Student: Which surface of the target does this minibinder cover?

Tutor: The target is a galectin from Rhinopithecus roxellana. The 86-residue binder covers strands and loops toward its C-terminus, pairing backbone with backbone and laying side chains over a broad hydrophobic patch. Every structure and outcome here is a prediction, with no measured affinity behind it.

Student: These are the starting sequences.

Target: MAFSGSQAPYLSPAVPFSGTIQGGLQDGLQITVNGTVLSSSGSRFAVNFQTGFSGDDIAFHFNPRFEDGGYVVCNTRQNGSWGTEERKMHMPLQKGMPFDLCFLVQSSDFKVMVNGSLFVQYFHRVPFHRVDTISVNGSVQLSYISFQVWILCDAHCLKVAVDGQHLFEYYHRLRNLPTINKLEVGGDIQLTHVQT

Binder: MSRSFPVALNRWIRIVYRPARRSSSDLLRGARARRVEVFENDRVRVRVLELVDEDGREFVALLFRPRGLRGAPYAVLRLDSDALRR

Computed backbone of the complex, before any changes:
């Protein structure tokens, strides 16, 4: 298991937004986009995982469209040219409502969870490791883009990574900690997702 | 929504959260810290606490706080093992 990518969240970024994904996309990286769909203008927004800022090379274009009963377009752009659209004829988002989009990068595909539920799978058409930029445009307001906390407990230590960056290892001092089987979460937070 | 989750050794746990005004005093209520260690990078500070509850059970908690925000709320993660109760 390898740590990949590391980065503090983008807080309240303005739309249109473009930002670097430090270290690029890696197998196992999850990127959360939290925002609100604007209700009064525009009928589309897009999240792009791309190479550079030009928009000519977009590995994964995720484009909700609040038209014709609602649907989502996924596609890839190579050297300025779009490939064949993949359409999901279901709209899991609602105008005027907050949302949580989680993009999970896996070896064969991207998985997109909407508000905690798997929505689409998009098989890679281009190598994902070329992606170094996330951009967001259209009828959306963003609260944050974050890269999550990871915890591993093995027989010797706790390993903690924040926003994809390894932070520390903490060797077990208590004899029974190698048998950890329960996590409880609290504090001044709203928990949006836990994957175990 | 449950705030307690089963976890397993040698599996990565992913936690996504945002700041909010929530009371969670019950996670560490009655426990005493015997050791605190601090780890940080340029974005986040994490305190690792070794604690003992009222029944003498030892556990670990992690407190996550964004760096540079005084008085910022903590995310509290408690890691426990039911193996001690058998």
């Amino acid at each position: 298991m390898a740590f990949s990518g590391s980065q503090a969240p983008y807080l309240s970024p303005a739309v249109p937004f473009s930002g670097t994904i430090q270290g690029g996309l890696q197998d196992g990286l999850q990127i959360t986009v939290n925002g609100t769909v604007l209700s009064s203008s525009g009928s589309r927004f897009a999240v792009n995982f791309q190479t550079g800022f030009s928009g000519d090379d977009i590995a994964f274009h995720f484009n909700p469209r609040f038209e014709d009963g609602g649907y989502v377009v996924c596609n890839t752009r190579q050297n300025g040219s779009w490939g064949t659209e993949e359409r999901k004829m279901h709209m899991p988002l609602q105008k005027g409502m907050p949302f949580d989009l989680c993009f999970l990068v896996q070896s064969s595909d991207f998985k997109v969870m909407v508000n905690g539920s798997l929505f689409v799978q998009y098989f890679h058409r281009v190598p994902f490791h070329r992606v170094d930029t996330i951009s967001v445009n259209g009828s959306v307001q963003l609260s944050y883009i974050s890269f999550q906390v990871w915890i591993l407990c093995d027989a010797h230590c706790l390993k903690v990574a924040v926003d994809g960056q390894h932070l520390f290892e903490y060797y077990h001092r208590l004899r029974n900690l190698p048998t950890i089987n329960k996590l409880e979460v609290g504090g001044d937070i709203q928990l949006t997702h836990v994957q175990t | 929504m449950s705030r307690s989750f089963p976890v397993a050794l040698n599996r990565w746990i992913r936690i996504v959260y945002r700041p909010a005004r929530r009371s969670s005093s019950d996670l560490l209520r009655g426990a005493r810290a015997r050791r605190v260690e601090v780890f940080e990078n340029d974005r986040v500070r994490v305190r690792v606490l070794e604690l003992v509850d009222e029944d003498g059970r030892e556990f670990v908690a992690l407190l996550f706080r964004p760096r540079g925000l005084r008085g910022a709320p903590y995310a509290v993660l408690r890691l426990d093992s039911d193996a001690l109760r058998r």

The first trial swaps the binder's R to Y at position 18 and A to P at position 20. What happens?

Tutor: It scores below the parent sequence, meaning the best design so far. Binder R18 and A20 originally form backbone hydrogen bonds with target Q190 and D188. Proline has no amide hydrogen and may disturb that pairing, but the variant cannot be placed reliably, so its contacts are unknown.

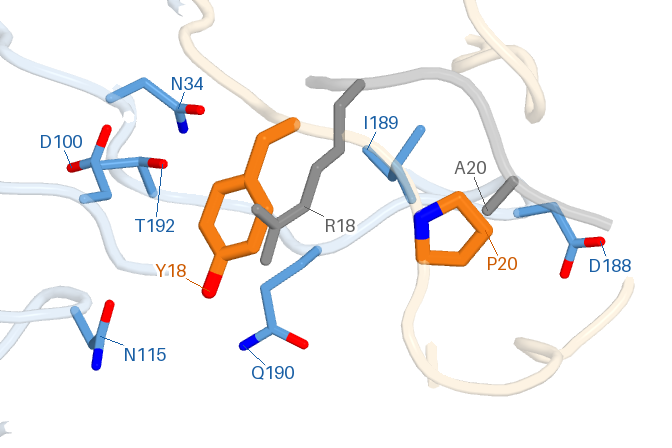
R to Y at position 18 and A to P at position 20 near target D188, I189 and Q190, with old side chains gray, new ones orange and target residues blue. Dashes in these pictures mark polar contacts in a single prediction; a bond that most other predictions lack is treated as absent in the text.

Student: What about F to M at position 5 with P to K at position 19?

Tutor: Predicted affinity is lower. Binder F5 rests against target V185, L191 and V194, while P19 only grazes the target. Losing the ring may matter, though there is no dependable model of the new complex.

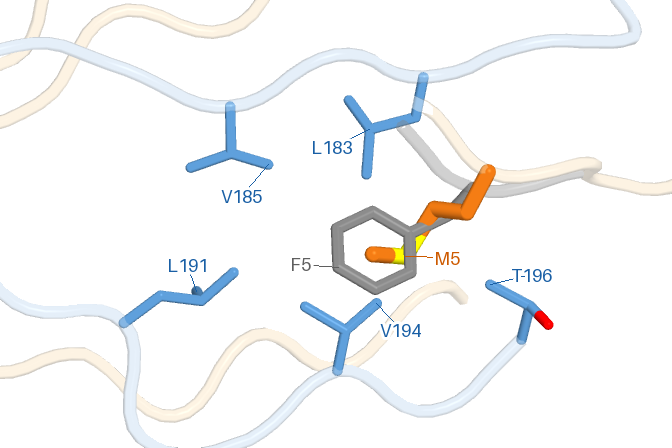
F to M at position 5, overlaid on the earlier pose, near target V185, L191 and V194.

Student: And V to I at position 60 with D to E at position 82?

Tutor: This scores above the parent sequence and replaces it. Binder I60 keeps target L177 and exchanges L174 for L158 and Y170. Binder E82 retains the salt bridge to target K182 and now also lies against it. Extra reach plausibly helps at either site.

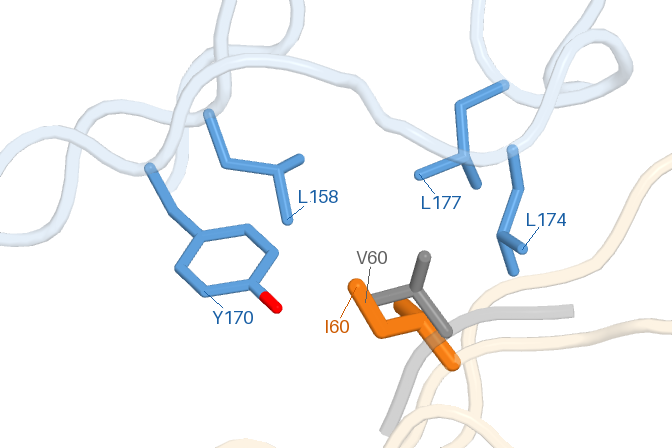
V to I at position 60 among target L158, Y170, L174 and L177.

Student: How do Y to F at position 17 and S to N at position 81 fare?

Tutor: The predicted effect is positive, and both carry forward. Binder F17 adds contact with target V149 and backbone pairing with F147; this nonpolar site may prefer a ring without a hydroxyl. Binder N81 keeps its hydrogen bonding to target T179 and extends it to N181, so either swap could be responsible.

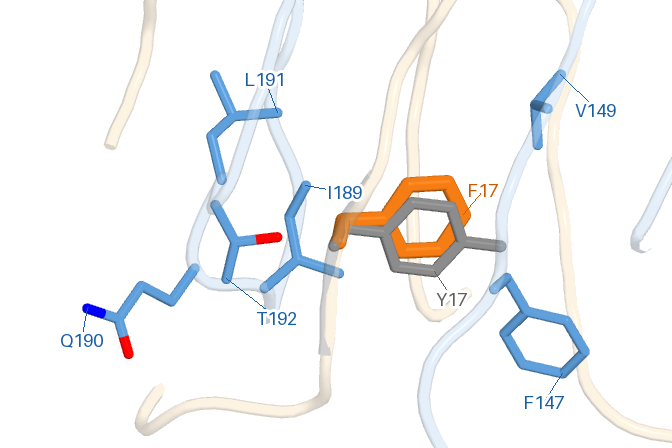
Y to F at position 17, with the old binder overlaid on the new pose, near target F147, V149 and I189.

Student: Next come I to V at position 13 and R to P at position 14.

Tutor: Predicted affinity is far lower. Binder V13 loses side-chain contact with target I151, and P14 gives up arginine's hydrogen bonds to target Q148 and H193. Backbone pairing persists, although proline generally fits poorly within a strand.

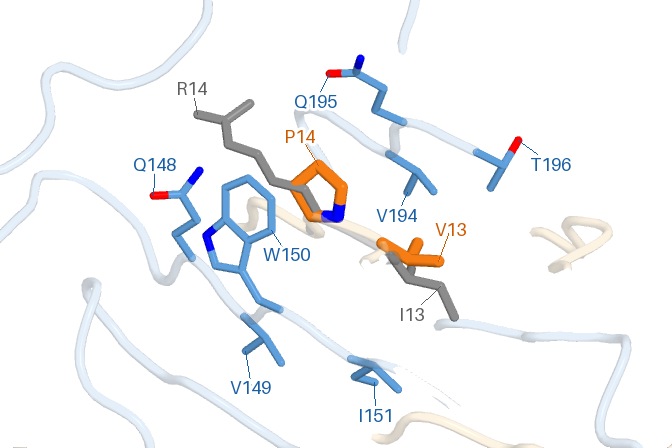
I to V at position 13 and R to P at position 14, with the old binder overlaid on the new pose, near target Q148, W150 and I151.

Student: Take M to H at position 1, I to Y at position 13, I to V at position 15 and E to V at position 50.

Tutor: That set scores far below the parent sequence. Binder Y13 trades side-chain contact with target I151 for Q195 and T196, and V15 trades target L183 for V185 and L191. Binder V50 cannot keep the hydrogen bond to target Y170 or the salt bridge to R173. Position 1 stays peripheral, so the other swaps seem likelier causes.

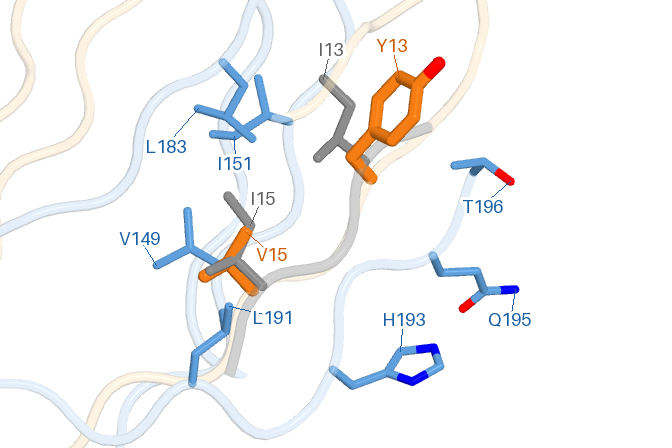
I to Y at position 13 and I to V at position 15 near target I151, L183 and Q195.

Student: What if R to P at position 14 accompanies E to D at position 50?

Tutor: The pair is predicted to be very harmful. The hydrogen bonds to target Q148 and H193 vanish again. The shorter binder D50 still bonds to target Y170 but loses the R173 salt bridge. Proline is the recurring suspect.

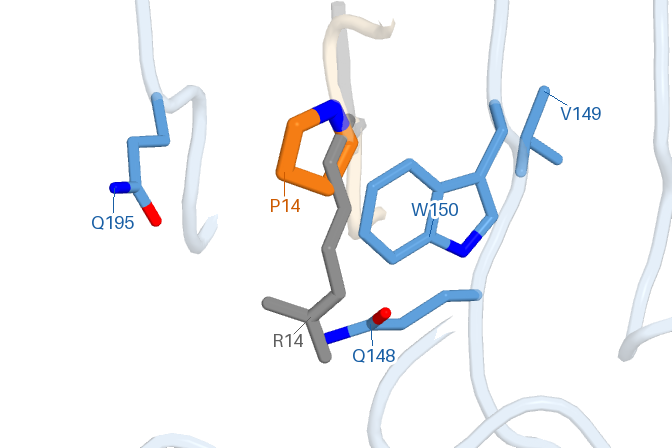
R to P at position 14, with the old binder overlaid on the new pose, beside target Q148, W150 and Q195.

Student: And L to Q at position 9 with A to V at position 20?

Tutor: The predicted effect is negative. Binder Q9 gains a hydrogen bond to the backbone of target I180 but leaves D154 and P178. Binder V20 keeps alanine's partners, which tentatively points to the lost leucine.

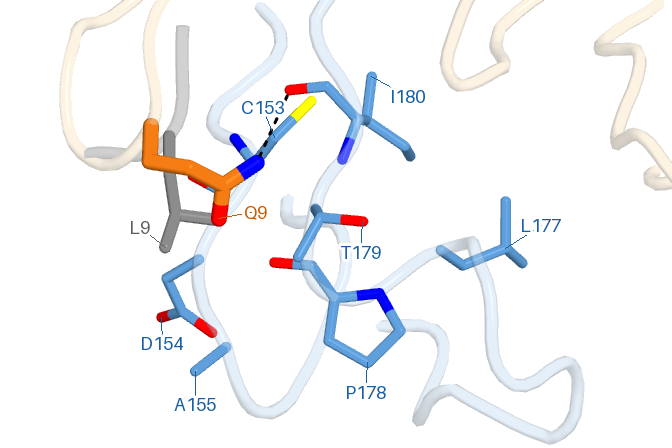
L to Q at position 9, with the old binder overlaid on the new pose, near target D154, P178 and I180.

Student: How about A to V at position 20, E to D at position 50, Y to E at position 74 and L to F at position 77?

Tutor: Predicted affinity is higher, and all four join the parent sequence. Where binder L77 meets only target V185, F77 also reaches V149, I151 and L183, plausibly filling hydrophobic space. Binder V20 and E74 add contact with target D188, while D50 again loses R173. No single swap can take the credit.

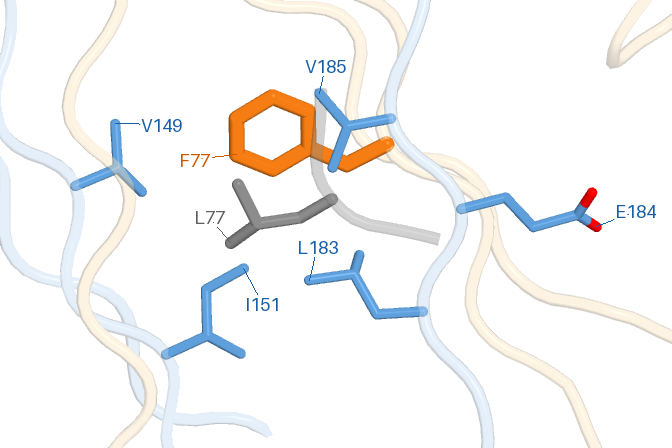
L to F at position 77 among target V149, I151, L183 and V185.

Student: What follows from R to K at position 3, L to Y at position 9, F to L at position 17 and R to V at position 18?

Tutor: The variant scores below the new parent sequence. Binder K3 keeps the same partners, and Y9 and V18 gain some, but L17 loses target L191. Removing that ring may outweigh the gains.

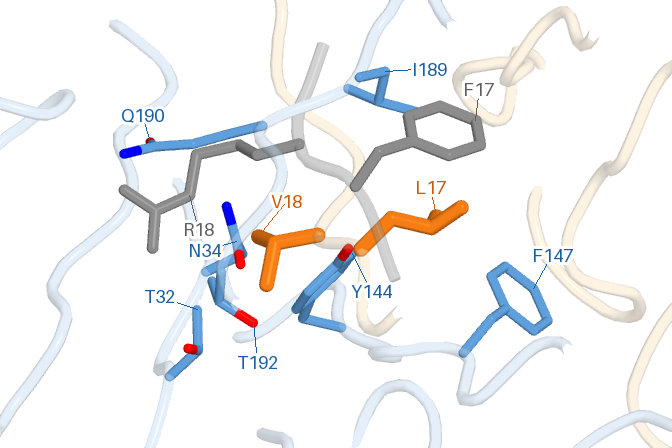
F to L at position 17 and R to V at position 18 near target Y144, F147 and I189.

Student: Consider I to L at position 15, E to A at position 37, R to D at position 43 and V to I at position 76.

Tutor: Together they are predicted to be harmful. Binder A37 and D43 forfeit salt bridges to target R173 and D163, respectively, and L15 slips away from target I151. Binder I76 settles against target G186 and G187, apparently without compensating.

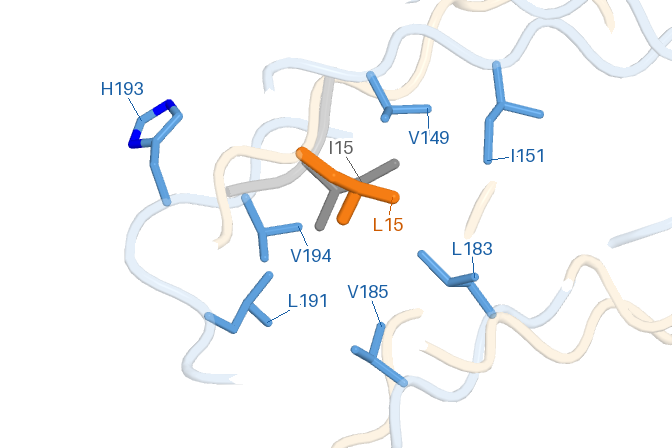
I to L at position 15 near target I151, L183 and V194.

Student: And V to I at position 7 with R to P at position 14?

Tutor: Predicted affinity is lower. Binder I7 exchanges target C153 for T196, while P14 again lacks the bonds to target Q148 and H193, probably the greater cost.

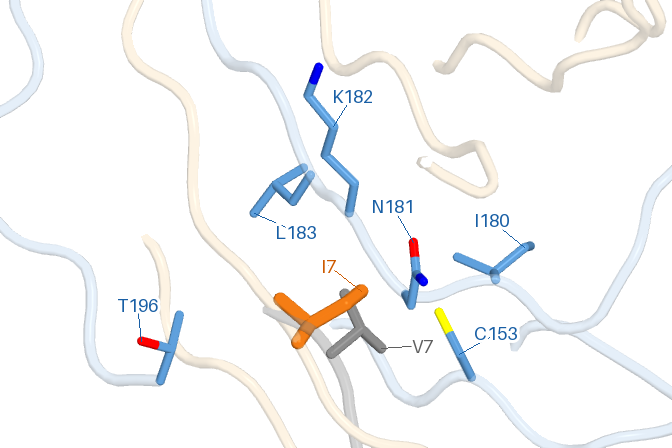
V to I at position 7 near target C153, N181 and T196.

Student: What do F to L at position 5 and S to P at position 23 do?

Tutor: They are predicted to be harmless, scoring about level with the parent sequence, which stays unchanged. Binder L5 keeps target V194 and trades V185 and L191 for L183 and T196. Binder P23 drops hydrogen bonds to target G187 and D188, suggesting those are dispensable or offset.

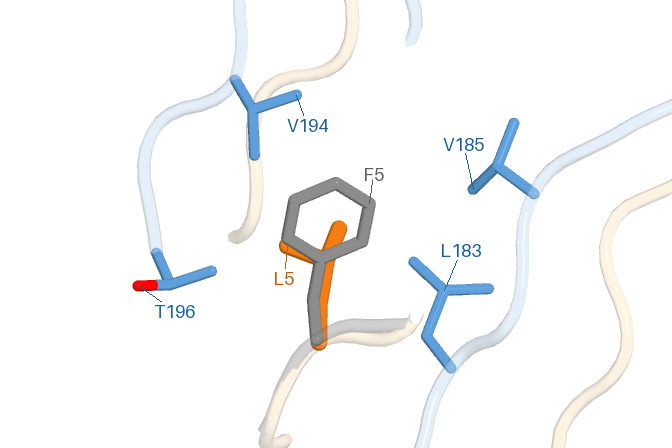
F to L at position 5, with the old binder overlaid on the new pose, near target L183, V194 and T196.

Student: Then P to K at position 19 with L to M at position 51?

Tutor: The predicted effect is negative. Binder K19 forms a salt bridge with target D100 but abandons proline's contacts with I145 and F147. Position 51 hardly meets the target either way, so the charge pair seems a poor exchange for nonpolar contact.

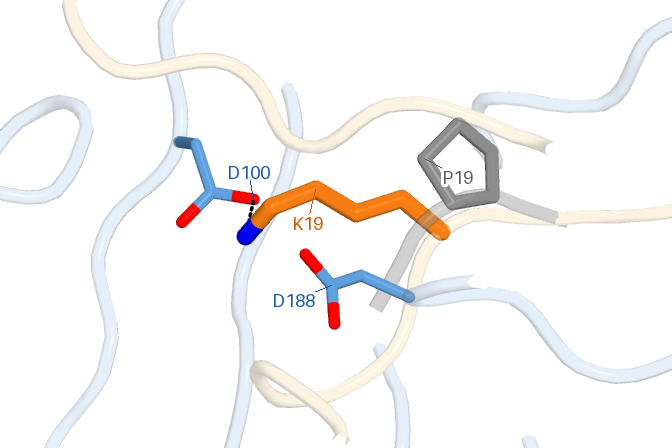
P to K at position 19, with the old binder overlaid on the new pose, near target D100 and D188.

Student: How does R to P at position 14 do alongside N to D at position 81?

Tutor: It scores below the parent sequence. Binder D81 leaves target P178 and hydrogen-bonds to T179 and N181, while P14 loses the same bonds as before. Every variant with this proline falls behind, which implicates it, although it never appears alone.

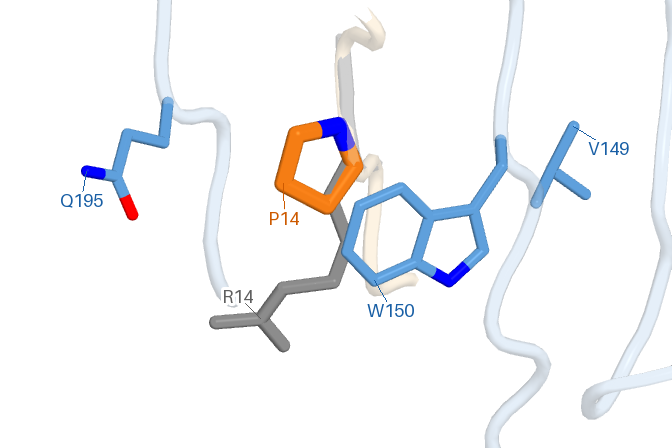
R to P at position 14, with the old binder overlaid on the new pose, near target V149, W150 and Q195.

Student: And I to L at position 15, E to Q at position 74, F to A at position 77 and L to F at position 79?

Tutor: Predicted affinity is far lower. Binder A77 scarcely reaches the hydrophobic cluster that F77 covers, probably leaving a gap. Binder L15 loses target I151, Q74 loses some hydrogen bonding to target D188, and F79 shifts from target L158 toward I151 and C153. Any of these may contribute.

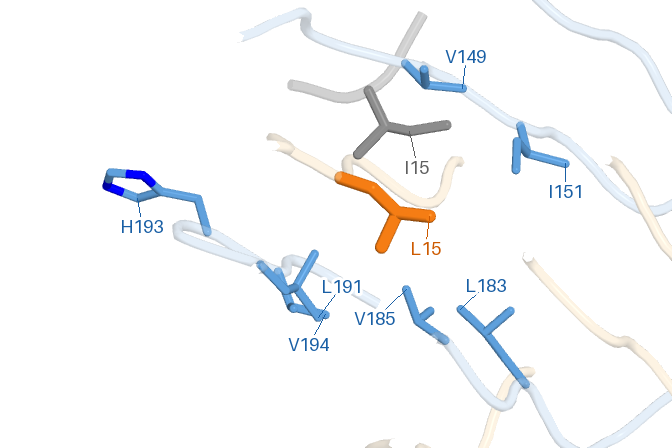
I to L at position 15 among target I151, L183, L191 and V194.

Student: Which design is best overall?

Tutor: The one from the ninth trial, which scores far above the start. Its new residues are F17, V20, D50, I60, E74, F77, N81 and E82.

Final binder: MSRSFPVALNRWIRIVFRPVRRSSSDLLRGARARRVEVFENDRVRVRVLDLVDEDGREFIALLFRPRGLRGAPEAVFRLDNEALRR

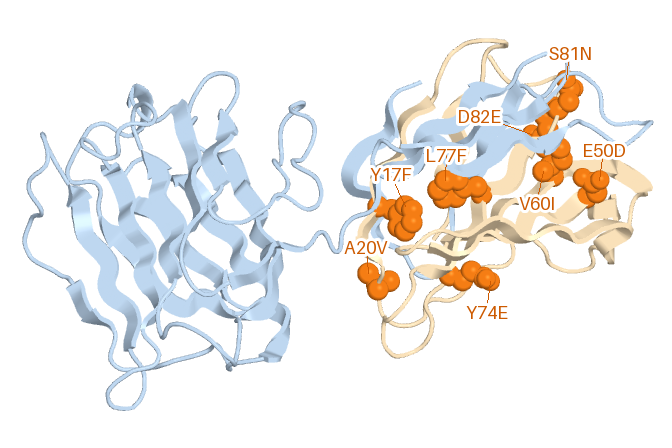
The whole final complex, with the target pale blue, the binder pale orange and side chains that differ from the start as orange spheres.

Student: So what does this target want from a binder?

Tutor: The predictions favor backbone pairing, especially along binder positions 13 to 20 and 74 to 80, backed by hydrophobic side chains. That means phenylalanine at 17 and 77, isoleucine at 13, 15 and 60, proline at 19, and phenylalanine or leucine at 5. Among polar contacts, they favor binder R14 bonding to target Q148 and H193, an acid at 50 for target Y170, and binder E37, R43 and E82 opposite target R173, D163 and K182.

They disfavor proline at 14, smaller side chains at 17 or 77, lysine at 19, and removing the salt bridges at 37 and 43. Because the swaps come in groups, each of these preferences remains an inference.